# Fitting a minibinder to a DUF2279 protein

How does a binder cover a greasy helical surface while satisfying the polar groups around it? Nonpolar side chains reward close packing, but a polar group shut away from water needs a new partner. That is the problem posed by this DUF2279 domain-containing protein from the Bacteroidota/Chlorobiota group.

Target: MFFNTNTKAQYLTKEKLTFFATALAYSFIEGYTEGYMAKEKLESDPAKRLQYNQKWHKLKGFREISTIGTGVAISLDSEFDPLKLMSNLFVTASFYWLIHDELINRVNGWDHIPFGYTSKSAGGSFDNGSFMDQFANPYFKVLSILLSLTINILISG

Starting binder, 89 residues: SLRKKLIKAVFALAIGLSKIIAAFLKFEDKGGDPESYEKLFIKVIEILVDFLLYVIAIRNNEDISIEEQIKELKEVLKEIKKIKKKKKQ

The predicted pose of the binder on its target:
């Protein structure tokens, strides 16, 4: 039995909920778009290449809208306070990190550790052995979410 | 009160991370079949949602017992030790 038998959690403000929702949506759209870009790059069948190309071009419009929408949501929730803004960016980055690679792996059907690094990217920046690659494991990704949510909720509510 | 919130937040982080570790160790025992994979995915989401609600409760100064946090952390750490013992055998 947990502590919350005696607690009544007040839910998040409308601005905070909108921010979280848009950051998640942005992260999903980026993962899907890049996933299909990778499918196109690796596909040898011209008909399938065209199909994947069309798919990610359709997603491109949603990507642009979600980028703008997330930027607006981050700003409104932060009330333009620099500390709140930075904490919103940290949450966004942590959501992106967890979701982005997972969707790329799922779209391409690549074997992977759940929430792990995408090890078979299409020869793009993910294969270059960047500094962040050594931290791209599920434990650091989840830790970043736990930490960013803690800071965000305690600072800005 | 900020000091008390930070102490409670640290325990919440420790509990959350420990639960994630336990979930992944159990998943490794199953060999990674598709059904076990999705169960782990759902479990991680549950832990993250519970954690968010817990941090909201800390922000709202809700009655959270540090003694109960310590008890919960010990239980999860004990579970992790049991899983690791089985793997060594």

Every structure and outcome here comes from computation, and none has been measured. Each step makes substitutions in the parent, the best design so far. Residues belong to the binder unless marked as the target's.

## Step 1

True or false: the variant with p.Leu17Ile, p.Ile21Trp, p.Phe27Leu and p.Leu53Glu is predicted to bind less tightly than the parent.

Result: True, much less tightly. On helix 1, Ile17 gains packing against target Leu143 and Leu27 keeps target Pro114, but Trp21 only grazes target Tyr139, where isoleucine sits snugly. Glu53, on helix 2, makes no steady contact. Other helix 2 residues lose packing, so the bulky tryptophan may unsettle the fit.

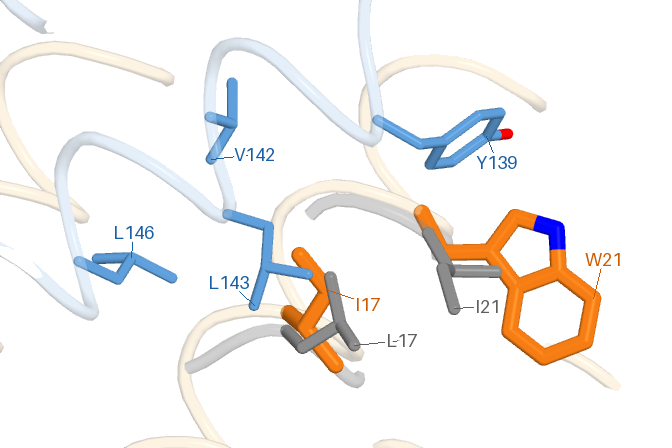
Substitutions p.Leu17Ile and p.Ile21Trp near target Tyr139 and Leu143, with old side chains gray, new ones orange and target residues blue. The close-ups each come from a single predicted structure, whose polar contacts are dashed; only those that persist from model to model count as bonds in the text.

## Step 2

If the variant with p.Phe51His, p.Leu53Asp and p.Lys88Ala were made, would it be expected to lose grip?

Result: No, its predicted grip tightens, and it becomes the parent. On helix 2, His51 retains phenylalanine's packing on target Leu146 and adds hydrogen bonds to that residue's backbone and target Thr150. A polar ring seems to suit this partly polar spot. Asp53, replacing an unengaged leucine, hydrogen-bonds to target Thr7 and may share the credit. Position 88, on helix 3, stays out of contact.

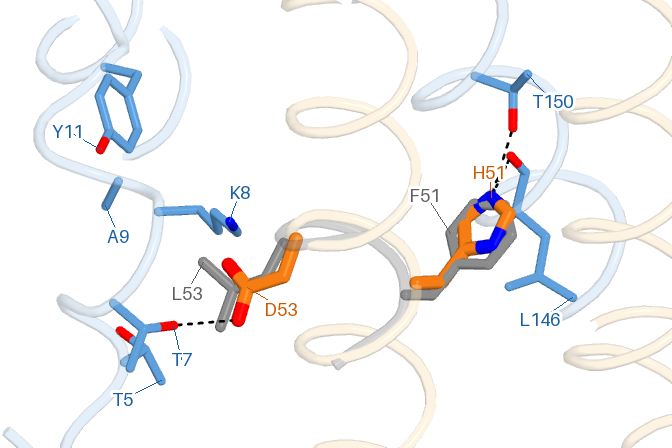
Substitutions p.Phe51His and p.Leu53Asp with target Thr7, Leu146 and Thr150.

## Step 3

Is the variant with p.Glu28Thr, p.Val55Ile, p.Arg59Met and p.Asn60Lys predicted to improve on the parent?

Result: No, it is a setback. On helix 2, Met59 still packs but cannot reproduce arginine's hydrogen bonds to target Ser156 and the target Tyr11 backbone. Ile55 loses target Leu154. Lys60's new packing on target Thr7 and Tyr11, and Thr28's brush with target Pro114, apparently cannot compensate.

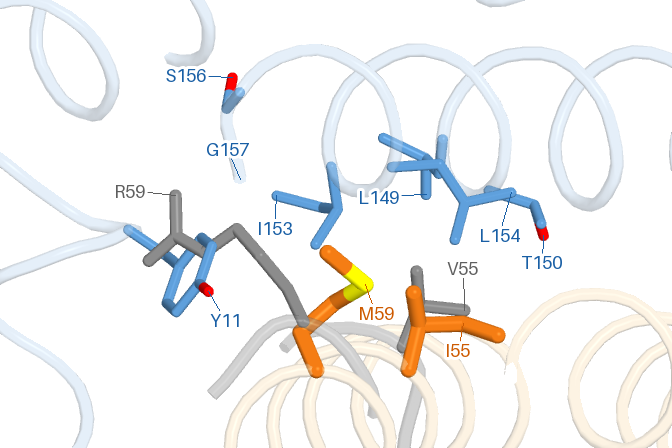
Substitutions p.Arg59Met and p.Val55Ile with target Tyr11, Leu154 and Ser156.

## Step 4

Tighter or looser predicted binding after p.Leu17Ile, p.Leu40Gly and p.Phe41Leu?

Result: Neither, really, so the parent stays. On helix 2, Gly40 gives up target Pro114, while Leu41 loses target Glu102 and Arg106 and scarcely reaches target Phe115. Ile17 again picks up target Leu143, which may offset these losses, though the contacts do not fully explain the tie.

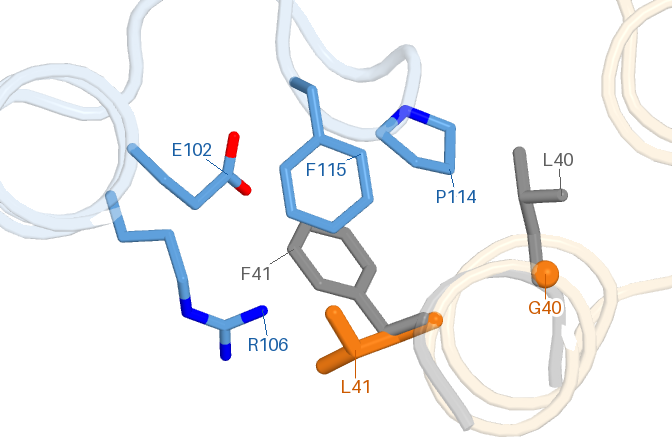
Substitutions p.Phe41Leu and p.Leu40Gly with target Glu102, Pro114 and Phe115.

## Step 5

Going by the prediction, would I regret ordering p.Ala9His, p.Leu13Val, p.His51Ile and p.Val55Ser together?

Result: Probably; modelled binding gets far worse, and no reliable placement emerges. In the parent, Leu13 rests on target Leu146 and Leu147, and Val55 on target Thr150, Ile153 and Leu154. Shrinking both could hollow out the interface. Ile51 also cannot form histidine's side-chain hydrogen bonds, and His9 adds polar bulk near target Leu154.

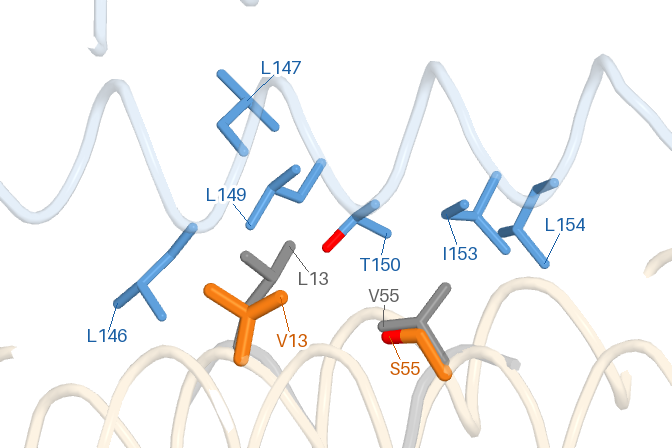
Substitutions p.Leu13Val and p.Val55Ser, laid onto the parent's pose, near target Leu146 and Ile153.

## Step 6

Frankly, are p.Leu17Met, p.Tyr37Met, p.Phe41Tyr and p.Ile56Glu bad news for predicted binding?

Result: No, good news: it improves, and this variant becomes the parent. Where leucine only brushes target Leu146, the longer, flexible Met17 packs against target Tyr139, Leu143 and Leu146. Met37 forfeits hydrogen bonds to target Glu102 and His112 but leans on target Arg106 and Pro114, while Tyr41's hydroxyl takes over the bond to target Glu102. Glu56 trades some packing for a hydrogen bond to the target Tyr11 backbone. Any of these may contribute.

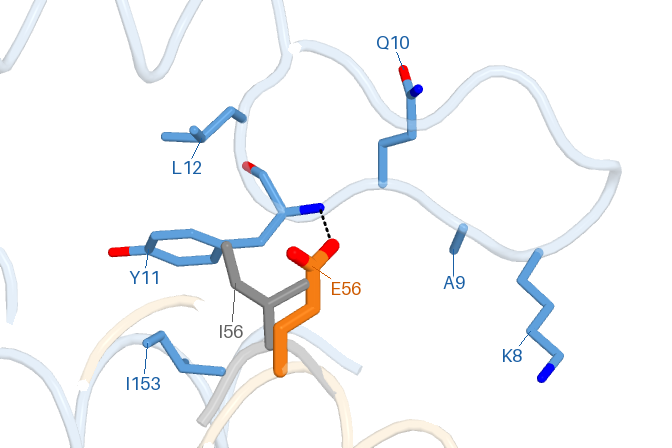
Substitution p.Ile56Glu beside target Lys8, Tyr11 and Leu12.

## Step 7

True or false: the variant with p.Gly32Asn, p.His51Leu and p.Arg59Ser is predicted to bind less tightly than the parent.

Result: True, by a wide margin, and its position is uncertain. Leucine cannot supply His51's hydrogen bonds, and serine is probably too short to bridge target Ala9 and Ser156 as Arg59 does. The loop residue Gly32 has no steady contact to lose.

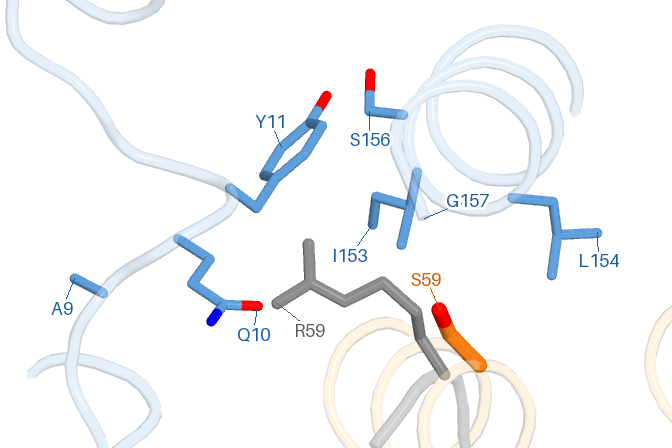
Substitution p.Arg59Ser with target Ala9, Tyr11 and Ser156.

## Step 8

Would a variant with p.Leu13Trp, p.Val44Trp, p.His51Met and p.Val55Trp be expected to lose grip?

Result: Yes, its predicted grip loosens greatly, with no convincing complex. Tryptophans replace compact side chains that already meet the target, including Val44 against target Phe115, so crowding is plausible. Met51 also gives up histidine's polar ring.

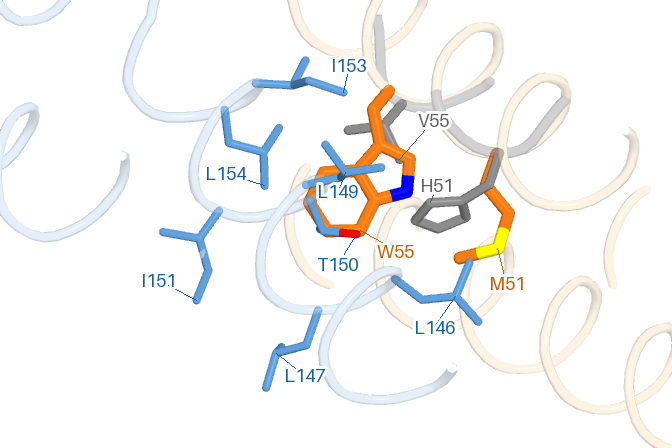
Substitutions p.Val55Trp and p.His51Met, laid onto the parent's pose, near target Leu146 and Thr150.

## Step 9

Does the prediction rate the variant with p.Gly16Ala, p.Val44Leu, p.Leu48Gln and p.Asn60Gly above the parent?

Result: No, far below. Ala16 gains packing on target Leu146 and Leu44 keeps target Phe115, but Gln48 loses target Ile145 and Gly60 loses target Lys8. Glutamine's amide may be poorly suited to this greasy patch, and the extra bulk at 16 and 44 may explain why Ile20 and Phe27 lose contacts.

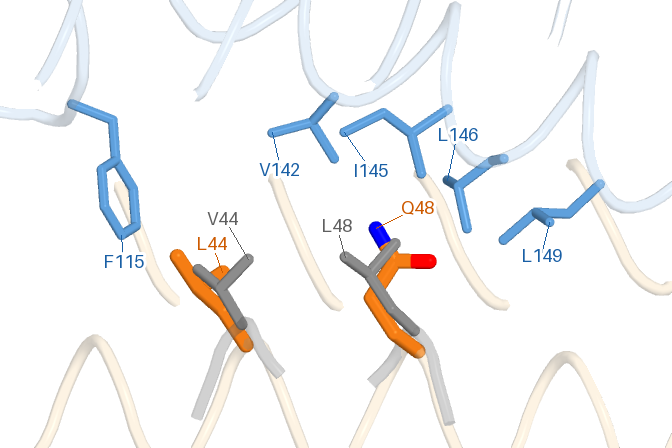
Substitutions p.Leu48Gln and p.Val44Leu with target Phe115, Ile145 and Leu146.

## Step 10

Tighter or looser in the model after p.Met17Tyr, p.Phe24Leu and p.Val55Phe?

Result: Far looser, with no dependable binding arrangement. The parent's Phe24, on helix 1, spans target Ile113, Phe115, Pro138 and Tyr139, an area leucine may underfill. Rigid rings at 17 and 55 could meanwhile crowd sites that methionine and valine fit.

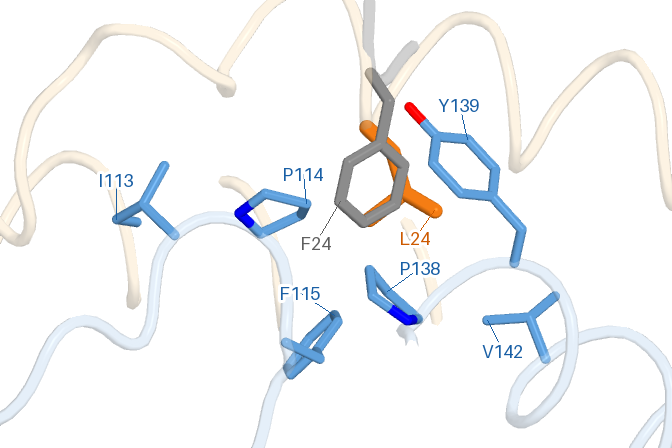
Substitution p.Phe24Leu with target Ile113, Phe115, Pro138 and Tyr139.

## Step 11

Is the combination of p.Gly16Val, p.Leu48Ile and p.Arg59Val an order I would expect to regret?

Result: Probably; predicted binding is much worse, and the binder sits differently. Val16 and Ile48 leave the area of target Leu146 for target Ala21. Val59 touches target Leu12, without arginine's hydrogen bonds. A branched side chain may not fit where glycine lies close to the target helix.

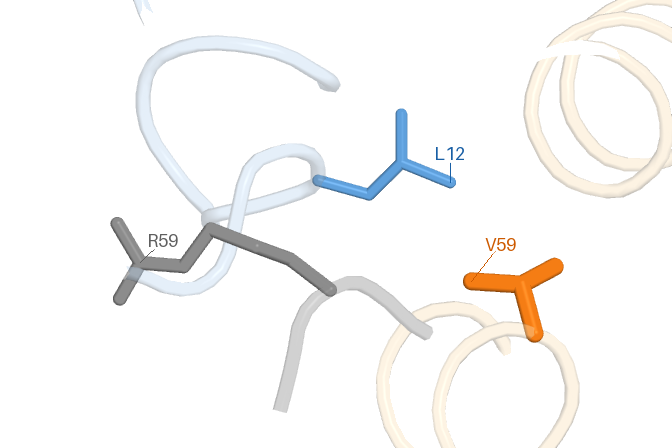
Substitution p.Arg59Val near target Leu12, with the parent laid onto the variant's pose.

## Step 12

Do p.Ile20Glu, p.Phe24Leu, p.Met37Phe and p.Arg59Tyr spell trouble for predicted binding?

Result: Yes, it suffers badly, and the binder cannot be placed with confidence. Glu20 brings a charge where isoleucine packs on target Tyr139 and Val142, which is probably costly. Phe24's ring and Arg59's branched polar tip also go, and position 37 stiffens, so the blame cannot be divided.

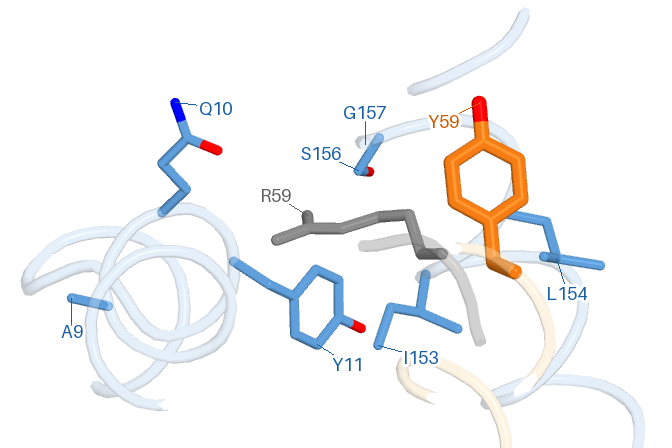
Substitution p.Arg59Tyr with target Ala9, Tyr11 and Ser156.

## Step 13

True or false: the variant with p.Met37Glu, p.Tyr41Pro and p.Asn60Leu is predicted to bind less tightly than the parent.

Result: True. Pro41 loses the hydrogen bond to target Glu102 and the packing on target Phe115, and proline may also distort helix 2. Glu37 loses target Arg106 despite their opposite charges. Leu60 swaps target Lys8 for Gln10, and His51 loses its bond to the target backbone.

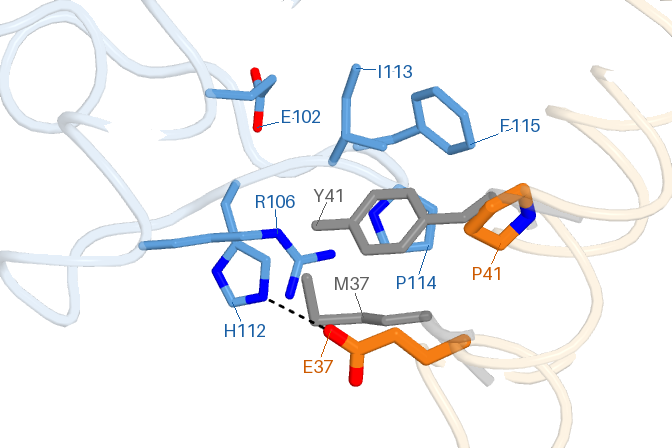
Substitutions p.Tyr41Pro and p.Met37Glu with target Glu102, Arg106 and Phe115.

## Step 14

If made, would the variant with p.Phe24Val, p.Val44Met and p.Arg59Phe be expected to lose grip?

Result: Yes, its modelled grip loosens sharply and the binder shifts. Val24 keeps none of phenylalanine's steady contacts, and Met44 leaves target Phe115, suggesting that this end needs closely matched packing. Phe59 makes a backbone hydrogen bond with target Tyr11, but arginine's bonds to target Ala9 and Ser156 disappear.

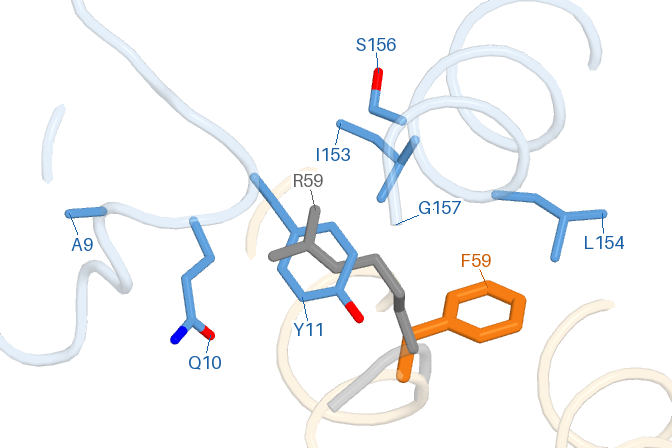
Substitution p.Arg59Phe with target Ala9, Tyr11 and Ser156.

## Step 15

Are p.Leu13Phe, p.Tyr41Phe, p.Glu56Phe and p.Arg59Asn together a predicted improvement on the parent?

Result: No, a large decline, with the binder displaced. Phe13 keeps leucine's partners, but Phe41 and Phe56 lose the hydrogen bonds to target Glu102 and Tyr11, respectively. Asn59 bonds to the backbone of target Ile153 and Gly157, yet no longer reaches target Ala9. Polarity without arginine's length may be insufficient.

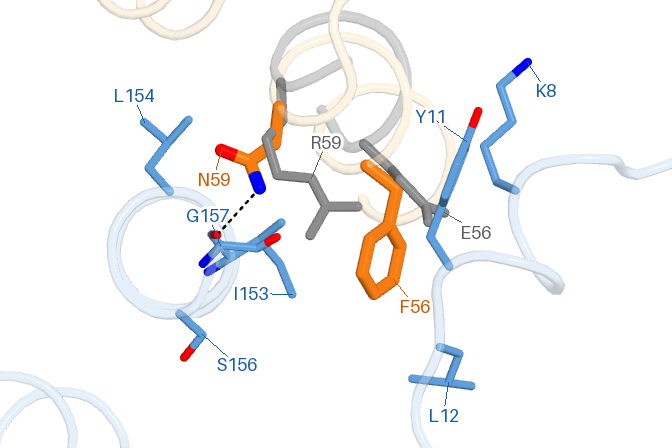
Substitutions p.Arg59Asn and p.Glu56Phe with target Tyr11, Ile153 and Gly157.

## Step 16

Tighter or looser predicted binding after p.Tyr41Leu, p.Leu52Asn, p.Val55His and p.Glu62Pro?

Result: Much looser, with no trustworthy placement. Asn52 and His55 put polar groups where the parent packs against target Leu12, Ile153 and Leu154, perhaps without partners to replace water. Leu41 cannot hydrogen-bond to target Glu102, and Pro62 cannot form the loop's salt bridge with target Lys8.

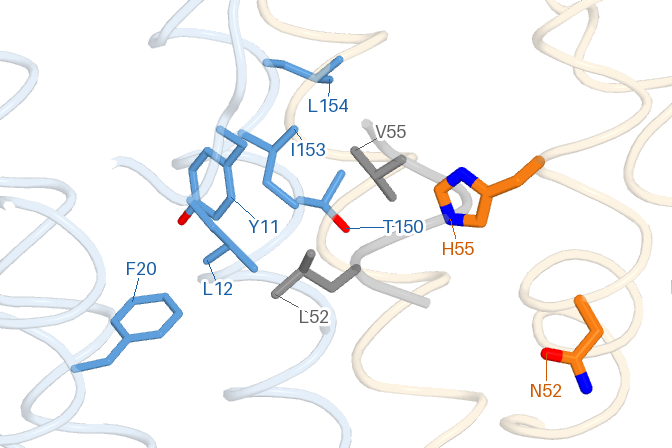
Substitutions p.Val55His and p.Leu52Asn, laid onto the parent's pose, near target Leu12 and Ile153.

## Step 17

Would I regret ordering p.Ala9Met, p.Leu13Ile, p.Leu48Ile and p.Leu52Phe together?

Result: Not really; predicted binding is about unchanged, and the parent stays. Met9 gains packing on target Thr150 and Leu154, Ile13 and Ile48 lose target Leu146 but keep other partners, and Phe52 retains leucine's contacts. Glu56 loses its hydrogen bond. Gains and losses among these nonpolar swaps appear to balance.

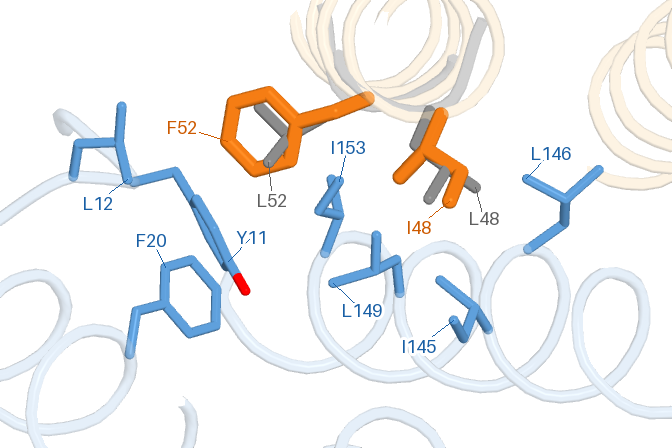
Substitutions p.Leu52Phe and p.Leu48Ile with target Tyr11, Ile145 and Ile153.

## What does this target want?

The best design is that of step 6, confidently modelled and predicted to bind far better than the start. It carries p.Phe51His, p.Leu53Asp and p.Lys88Ala from step 2, plus p.Leu17Met, p.Tyr37Met, p.Phe41Tyr and p.Ile56Glu.

Final binder: SLRKKLIKAVFALAIGMSKIIAAFLKFEDKGGDPESMEKLYIKVIEILVDHLDYVEAIRNNEDISIEEQIKELKEVLKEIKKIKKKKAQ

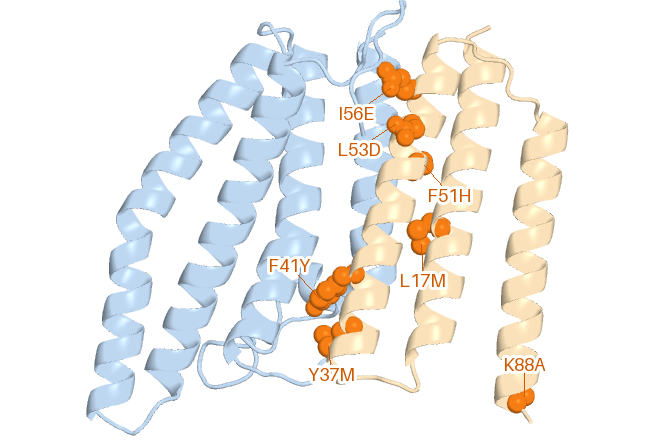
The final complex, with the target pale blue, the binder pale orange and side chains that differ from the start as orange spheres.

Because substitutions come in groups, each position's role remains an inference. The predictions favor a nonpolar face of well-matched sizes: Leu13, Met17, Ile20, Ile21 and aromatic Phe24 on helix 1, with Val44, Leu48, Leu52 and compact Val55 on helix 2. Positions 13, 48 and 52 tolerate some nonpolar exchange.

They also favor polar groups with specific partners: His51 at target Leu146 and Thr150, Tyr41 at target Glu102, Glu56 at the target Tyr11 backbone, and the long Arg59 linking target Ala9 and Ser156. Every variant that replaces His51, Arg59, Phe24 or Val55 fares worse. The predictions also argue against tryptophan in packed sites, enlarging Gly16, proline at 41, and polar side chains at 20, 48 or 52.